# Nanobody mutations against a META domain-containing protein

Target, a META domain-containing protein from Actinomycetota: MRKIVLSVIASAALFLAGCTNPPVQSFEGKWLLTSATDAQGTWADGVVGATLVTIEDDHISGQICNNWGGDIAITGSTVVVGSLYSTKMACDKPDGIMDLEMRFLDDLSLVTSIELVDGTLHLSGGPVDLEFVSDPTS

Starting nanobody (VHH): QVQLQESGGGLVQAGGSLRLSCAVSGISGIPTNSYWYRQAPGKQRELVAIILKSGKALYADSAKGRFTISRDNTKNTVYLQMDNLKPEDTAVYYCNALYSNEHYWGQGTQVTVSS

Co-folded model of the target and the binder:
Amino acid sequence: MRKIVLSVIASAALFLAGCTNPPVQSFEGKWLLTSATDAQGTWADGVVGATLVTIEDDHISGQICNNWGGDIAITGSTVVVGSLYSTKMACDKPDGIMDLEMRFLDDLSLVTSIELVDGTLHLSGGPVDLEFVSDPTS
Amino acid sequence: QVQLQESGGGLVQAGGSLRLSCAVSGISGIPTNSYWYRQAPGKQRELVAIILKSGKALYADSAKGRFTISRDNTKNTVYLQMDNLKPEDTAVYYCNALYSNEHYWGQGTQVTVSS
Repeated sequence: MRKIVLSVIASAALFLAGCTNPPVQSFEGKWLLTSATDAQGTWADGVVGATLVTIEDDHISGQICNNWGGDIAITGSTVVVGSLYSTKMACDKPDGIMDLEMRFLDDLSLVTSIELVDGTLHLSGGPVDLEFVSDPTS
Repeated sequence: QVQLQESGGGLVQAGGSLRLSCAVSGISGIPTNSYWYRQAPGKQRELVAIILKSGKALYADSAKGRFTISRDNTKNTVYLQMDNLKPEDTAVYYCNALYSNEHYWGQGTQVTVSS
């Protein structure tokens, strides 16, 4: 006589997501250098396609003549650029590419700040200001 | 929905000119950046020109001095004026717009430059 009623207490896992912060701005992607300024002045402006930078998985990398890269750590608008590696090819075309590569990597090693404003990525530190636009090719 | 439509392609003799148009619809305001790319048969898609929201124009080396990118904000249309065309400019030309942190592509327009 009389059915046994099993009360299943569903324990709702109270993983309350705390307050979701505003979306953290992502800097990942492929980026085309559009402007470069350092202590010696502006050395790239209006030049496109020679310097493509990839930011992915806490790493920044690219190829000018050599394949280069390094680890990065981003907190808000602060970035720490780790030691940059580079392969050891010699390139003689276009003229001045090796000097451009060295100047870019030297400037990149001084970067301490990262911001994305109106589709322009800014890497800056001291006198250095590097500006990039998003590259739509995957 | 965002849509890009290229027009103005066609067949032209070497040394001739063409003007490409890219009409943008389905957005509020103007794109952050607009791009022209091209793809020749058997080659990778390559950058030709960029116009920034500010109106600053940027060119690949192959386009410098011969091509001009411009924009009409009232028509939300981006142009590529191509002068002194060469057979190596033969390609499908694609426009791209950066809007709301996303890239949108048109379907492309064929440009053929005969010798």

The target site combined strand residues, including Thr34, Asp45, Val133 and Ser134, with loops at Gly46–Val48, Asp118–Gly119 and Asp135–Thr137. The nanobody met it with all three CDRs and part of its framework. Numbering is sequential along each chain, with no antibody scheme, and mutations always refer to the binder.

All structures and binding outcomes here were computed, and none was measured. Each variant was made from the best design so far and compared with it.

## Asn33Ile + Tyr35Gln + Tyr59Trp

In CDR1, Asn33 grazed target Gly119 and Val133, while Tyr35 hydrogen-bonded to the backbone of target Ser134 and lay against Pro136. Tyr59 in CDR2 had no lasting contact. Given these mutations, the binder was predicted to bind much worse. No reliable complex emerged. Losing the aromatic ring against the proline may have contributed, but the three changes could not be separated.

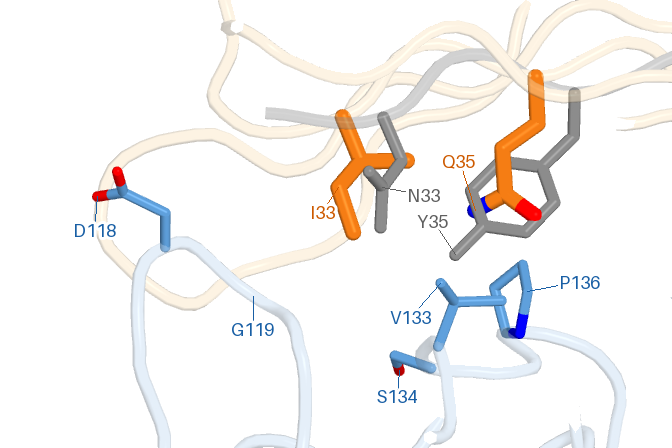
Tyr35Gln and Asn33Ile near target Gly119, Val133, Ser134 and Pro136, with old side chains in gray, new ones in orange and target residues in blue. The close-ups each come from a single predicted structure, whose polar contacts are dashed; the text counts only contacts that most of the models share.

## Asn33Trp + His103Met

Asn33 sat at the edge of target Gly119 and Val133. His103 in CDR3 hydrogen-bonded to target Ser134 and packed against it and Pro136. When binding was computed, this variant bound far less strongly than the best design so far. Its placement was uncertain. Tryptophan may have been too bulky, and methionine is a poor substitute for histidine's hydrogen bonding.

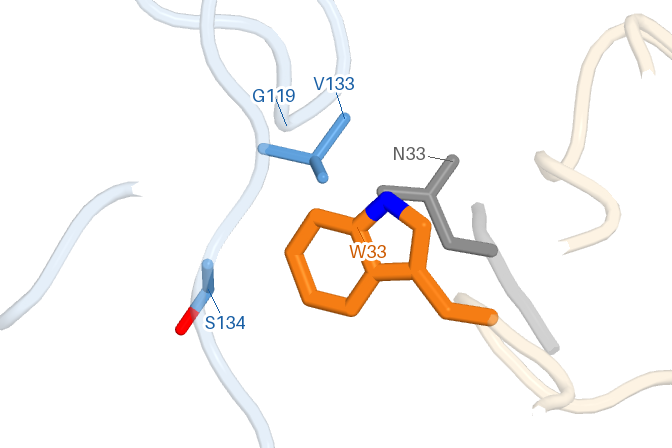
Asn33Trp near target Gly119, Val133 and Ser134.

## Thr32Gly + Leu52Gly

Thr32 in CDR1 rested on target Asp118, and Leu52 in CDR2 brushed target Val133. Relative to the best design so far, the pair made a poorer predicted binder. Neither glycine kept a contact. Removing side chains probably cost packing and may have loosened both loops.

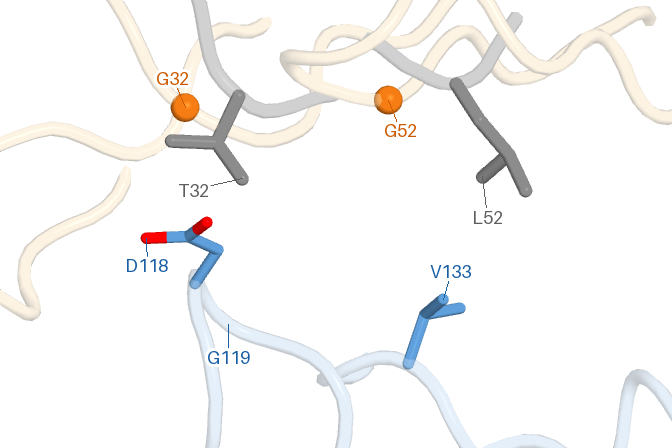
Thr32Gly and Leu52Gly near target Asp118, Gly119 and Val133.

## Tyr35Trp + Ile50Leu

Tyr35 engaged target Ser134 and Pro136, while Ile50 in CDR2 lightly touched target Leu32 and Val133. Calculations indicated that these mutations strongly disfavored complex formation. Trp35 still met the proline but lacked the hydrogen bond, and Leu50 packed against target Val133. The larger ring or the altered branching may have fitted poorly, though the contacts did not explain so large a loss.

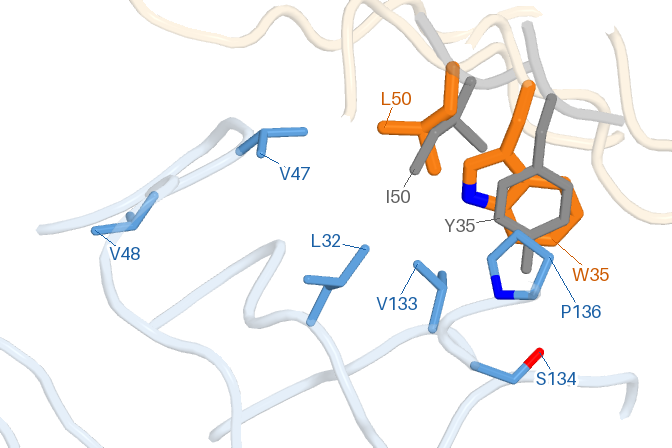
Tyr35Trp and Ile50Leu near target Leu32, Val133, Ser134 and Pro136.

## Lys56Asn + Tyr59Val

Lys56 in CDR2 formed a salt bridge with target Asp45, whereas Tyr59 had no consistent partner. The mutations were expected to weaken binding. Asn56 lost contact, and Val59 only skimmed target Gly46. The likeliest cost was the salt bridge, which a short, neutral asparagine cannot supply.

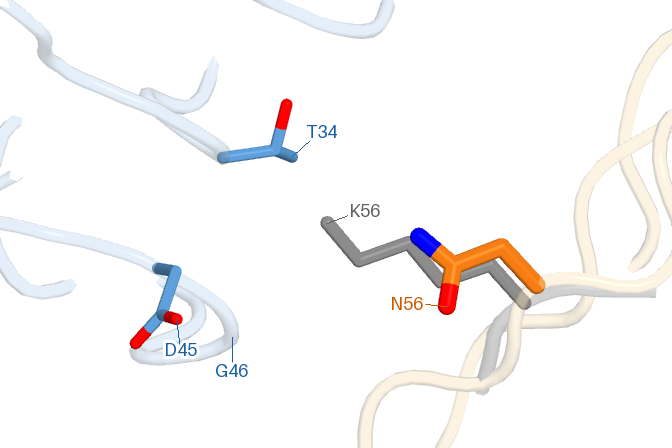
Lys56Asn near target Thr34, Asp45 and Gly46.

## Tyr35Phe + Leu58Ile

Tyr35 bonded to the backbone of target Ser134 and lay on Pro136. Leu58 in CDR2 packed against target Thr34 and Gly46. This variant's modelled binding was on par with that of the best design so far, and it was not adopted.

Phe35 kept the proline contact without the hydrogen bond, while Ile58 additionally reached target Val47 and Val48. Binder Tyr59 gained backbone-to-backbone hydrogen bonds with target Gly46 and Val48, and binder Lys64 met target Val47. Either the Tyr35 hydroxyl mattered little or these gains offset its loss.

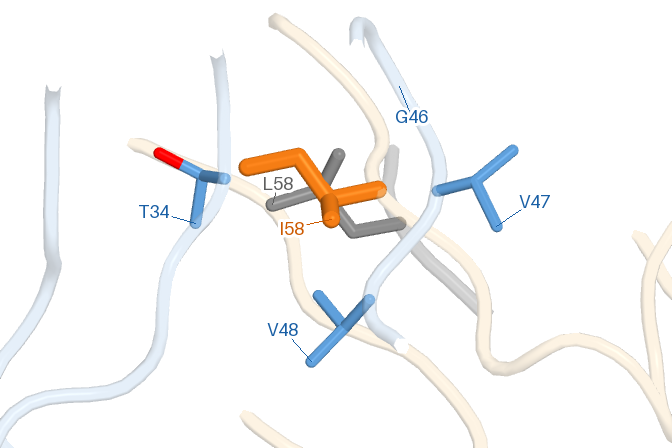
Leu58Ile near target Thr34, Gly46, Val47 and Val48.

## Tyr35Ile + Ile50Trp

Tyr35 contacted target Ser134 and Pro136, and Ile50 lay just within reach of target Leu32 and Val133. With both replaced, the binder was judged likely to bind much worse. No dependable pose was found. Isoleucine offers the proline no flat ring, and tryptophan may have crowded the neighboring strands.

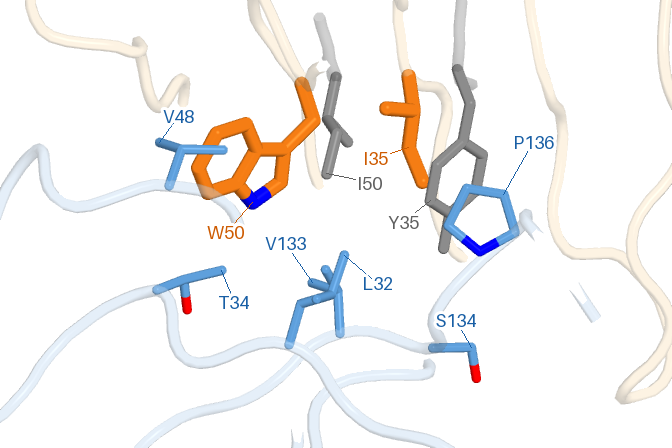
Ile50Trp and Tyr35Ile near target Leu32, Val133, Ser134 and Pro136.

## Tyr35Asn + Leu58Thr + Leu98Phe

Tyr35 lay on target Pro136 and bonded to Ser134, Leu58 covered target Thr34 and Gly46, and Leu98 in CDR3 grazed target Gly119 and Ser134. The variant was computed to bind far less strongly than the best design so far. It could not be placed with confidence. Smaller polar residues at 35 and 58 plausibly gave up packing, leaving the effect of Phe98 unknown.

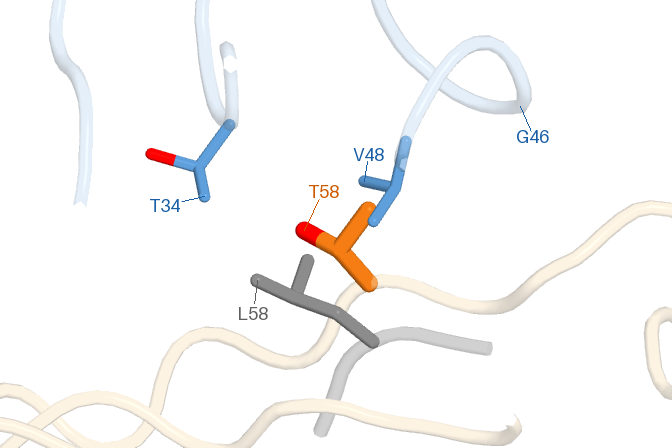
Leu58Thr near target Thr34, Gly46 and Val48.

## Leu58Ile + Asn96Pro + Leu98Ile

Leu58 touched target Thr34 and Gly46, Asn96 in CDR3 rested on target Pro136, and Leu98 brushed target Gly119 and Ser134. Together, the mutations made a poorer binder in the prediction.

Ile58 and Pro96 kept those contacts, and Ile98 packed against target Ser134 and Pro136. Binder Asn33 gained a hydrogen bond to the backbone of target Gly119, and binder Lys53 a salt bridge with target Asp118, but His103 lost its bond to target Ser134. Proline may have distorted the base of CDR3, outweighing the gains.

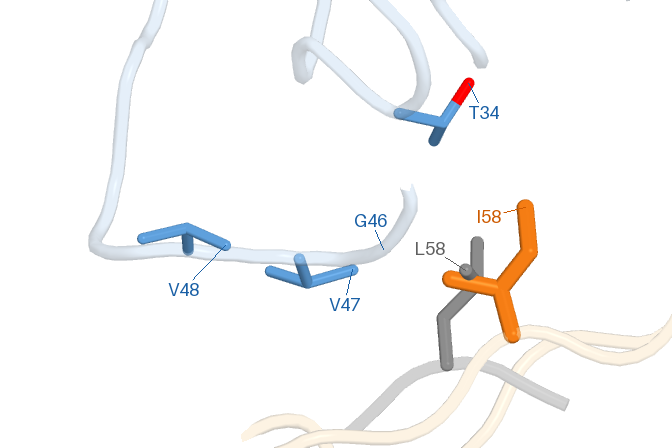
Leu58Ile near target Thr34, Gly46, Val47 and Val48.

## Thr32Asp + Asn33Gln + Leu98Tyr

Thr32 rested on target Asp118. Asn33 and Leu98 were only marginally in contact with target Gly119, and with Val133 and Ser134 respectively. Calculations indicated that the mutations favored complex formation, and this became the best design so far.

Gln33 hydrogen-bonded to the backbone of target Asp118 and Gly119 and packed against Val133. Tyr98 lay against target Gly119 and Ser134, and binder Lys53 met target Asp118. Glutamine's extra reach and tyrosine's broad ring probably closed gaps. Asp32 packed against target Asp118 and Gly119 despite the like charge nearby, so it was not necessarily helpful itself.

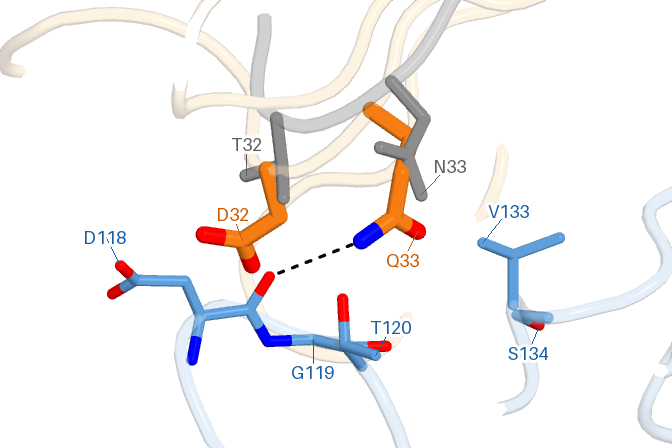
Asn33Gln and Thr32Asp near target Asp118, Gly119, Thr120 and Val133.

## Asp32Thr + Leu58Gly

Asp32 sat against target Gly119 and the similarly charged Asp118, while Leu58 packed against target Thr34. The changes were expected to weaken binding greatly.

Thr32 kept the packing without the repulsion, but Gly58 only skimmed target Gly46 and Val48. Contacts also vanished between binder Leu47 and target Val47, binder Lys53 and target Asp118, and binder Tyr98 and target Gly119. An empty space at 58 may have unsettled the wider interface.

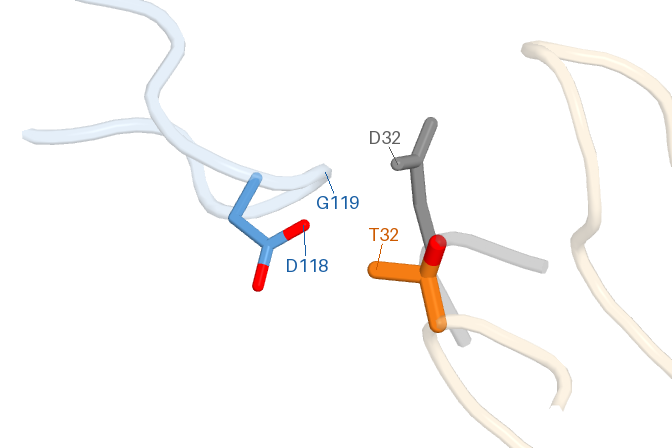
Asp32Thr near target Asp118 and Gly119.

## Ile50His + Tyr98Asn

Ile50 lightly touched target Val47 and Val133, and Tyr98 covered target Gly119 and Ser134. Predicted binding for this variant was weaker than that of the best design so far.

His50 packed against target Val48 and Val133. Binder Leu47 shifted from target Val47 to Val48, which binder Leu58 also reached. Asn98 barely reached target Ser134. Losing the tyrosine ring, or placing a polar histidine between valines, could explain the decline.

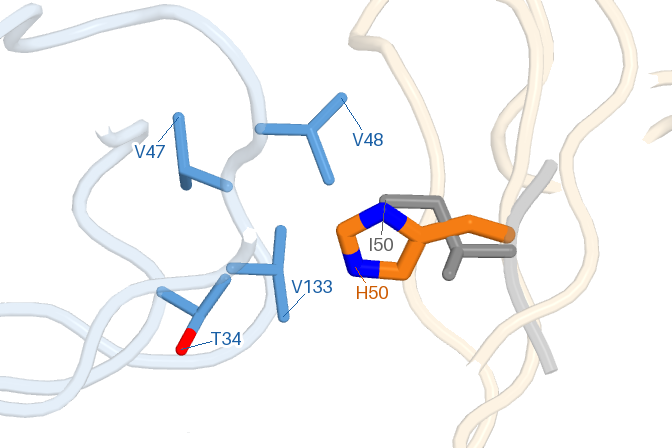
Ile50His near target Thr34, Val47, Val48 and Val133.

## Tyr59Asn + Asn96Met

Tyr59 grazed target Val47, and Asn96 rested on target Pro136. With these mutations the binder was predicted to bind about as well as before, and they were not kept.

Both new residues retained those contacts. Binder Tyr35 and Tyr37 lost their packing on target Pro136, and Tyr35 packed against target Ser134 in place of His103. The contacts seemed to rearrange without net benefit, suggesting some tolerance at both positions.

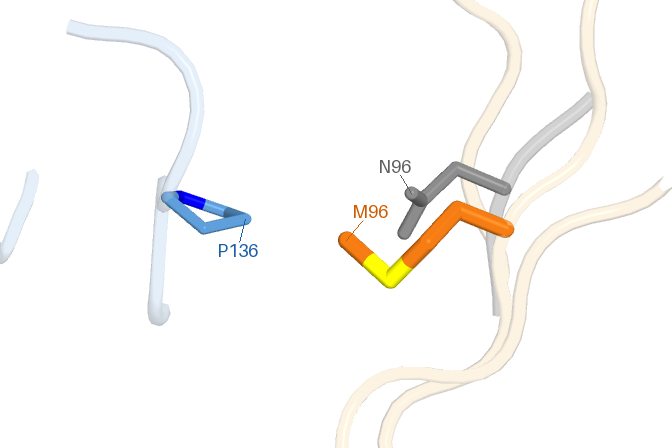
Asn96Met near target Pro136.

## Asp32Tyr + Gln33Arg + Tyr59Phe

Asp32 packed against target Asp118 and Gly119, Gln33 bonded to their backbone and touched target Val133, and Tyr59 brushed target Val47. The variant's computed binding was far weaker than that of the best design so far. No convincing complex formed. Although arginine might seem suited to a nearby aspartate, it and Tyr32 may have been too large for this loop.

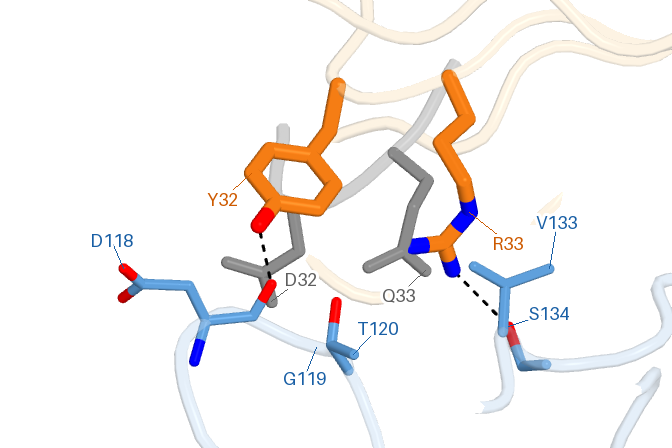
Gln33Arg and Asp32Tyr near target Asp118, Gly119, Thr120 and Val133.

## Leu58Val + Tyr99Ile

Leu58 packed against target Thr34, while Tyr99 in CDR3 had no persistent contact. The pair made a better predicted binder, which became the best design so far.

Val58 touched target Thr34, Gly46, Val47 and Val48, whereas Ile99 stayed out of contact. A compact, beta-branched, nonpolar side chain probably let the target loop sit closer, although an indirect effect of Ile99 could not be excluded.

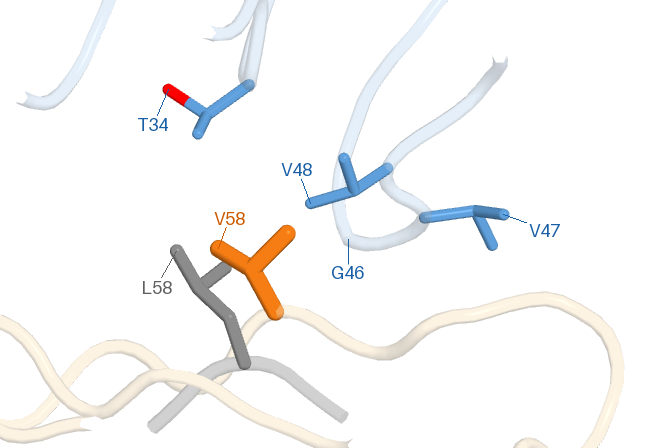
Leu58Val near target Thr34, Gly46, Val47 and Val48.

## Ser28Thr + Ala57Thr + Ser100Arg

Ser28 in CDR1 and Ser100 in CDR3 made no regular contact, and Ala57 in CDR2 skimmed target Gly46. Calculations indicated that the mutations were roughly neutral toward complex formation, so they were not carried forward. The contacts were unchanged, as would suit positions outside the core of the interface.

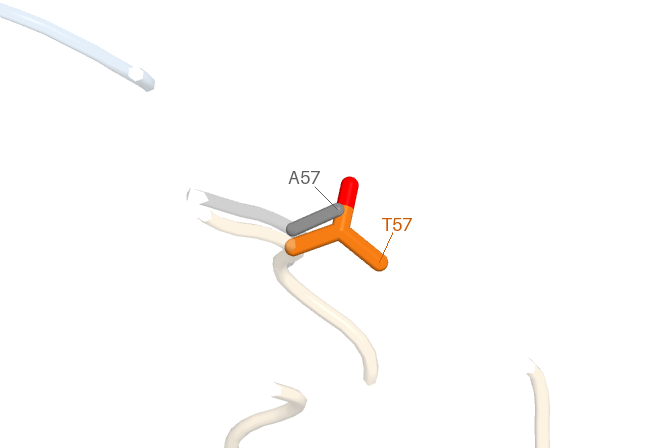
Ala57Thr, with no target residue close enough to be drawn.

## Ile50Leu + Lys53His + His103Val

Ile50 grazed target Thr34, Val48 and Val133, and Lys53 in CDR2 rested on target Asp118. His103 hydrogen-bonded to target Ser134 and packed along Ser134–Pro136. These mutations were expected to weaken binding sharply, and no trustworthy pose was obtained. Valine cannot make histidine's side-chain hydrogen bond, and His53 would be mostly uncharged beside the aspartate. Leu50 had also appeared in an earlier, much poorer variant, so any of the three could have contributed.

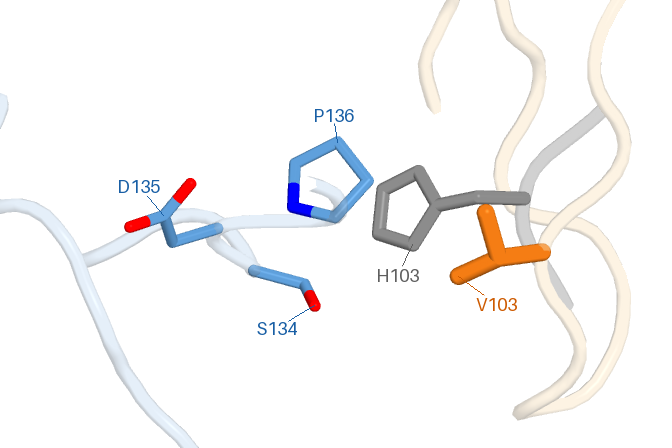
His103Val near target Ser134, Asp135 and Pro136.

## The final design

The best design overall carried Thr32Asp + Asn33Gln + Leu58Val + Leu98Tyr + Tyr99Ile. It was predicted to bind far better than the starting nanobody, with a confidently modelled interface.

Final sequence: QVQLQESGGGLVQAGGSLRLSCAVSGISGIPDQSYWYRQAPGKQRELVAIILKSGKAVYADSAKGRFTISRDNTKNTVYLQMDNLKPEDTAVYYCNAYISNEHYWGQGTQVTVSS

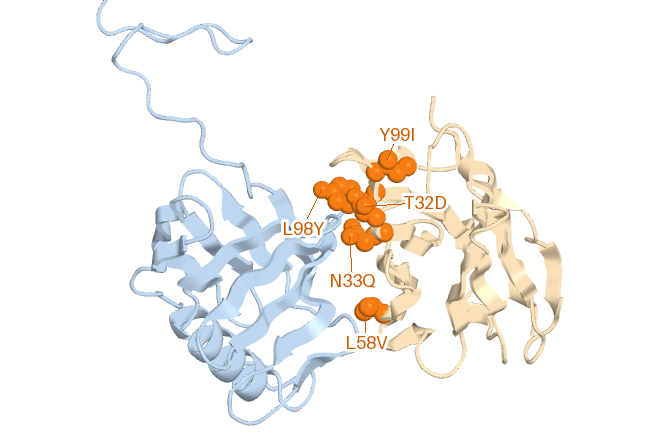
The whole final complex, with the target in pale blue, the binder in pale orange and side chains that differ from the start as orange spheres.

## What this target wants from a binder

Because mutations came in groups, preferences at single positions are inferences. The predictions favored aromatic packing around target Pro136, supplied by binder Tyr35, Tyr37, His103 and Trp105, with Tyr35 and His103 also hydrogen-bonding to target Ser134. At 35, only the variant with phenylalanine matched tyrosine, and both variants replacing His103 fared much worse.

At the target's Asp118–Gly119 loop, they favored a slender polar side chain at 33 and a broad ring at 98. Gln33 bonded to the loop's backbone and, in the final model, to target Thr120, while Tyr98 covered target Gly119. The benefit of Asp32 remained unproven.

At the target's Gly46–Val48 loop, they favored a compact hydrophobic residue at 58, with valine in the best design and the backbone of binder Tyr59 pairing alongside. They also favored keeping Lys56 opposite target Asp45, Lys53 beside target Asp118, and Ile50, whose replacements all appeared in poorer variants despite its light contacts.

The changes to avoid, on these predictions, were non-aromatic or oversized residues at 35, bulky or hydrophobic ones at 33, glycine or threonine at 58, proline at 96, and loss of the Lys56 charge or the His103 hydrogen bond.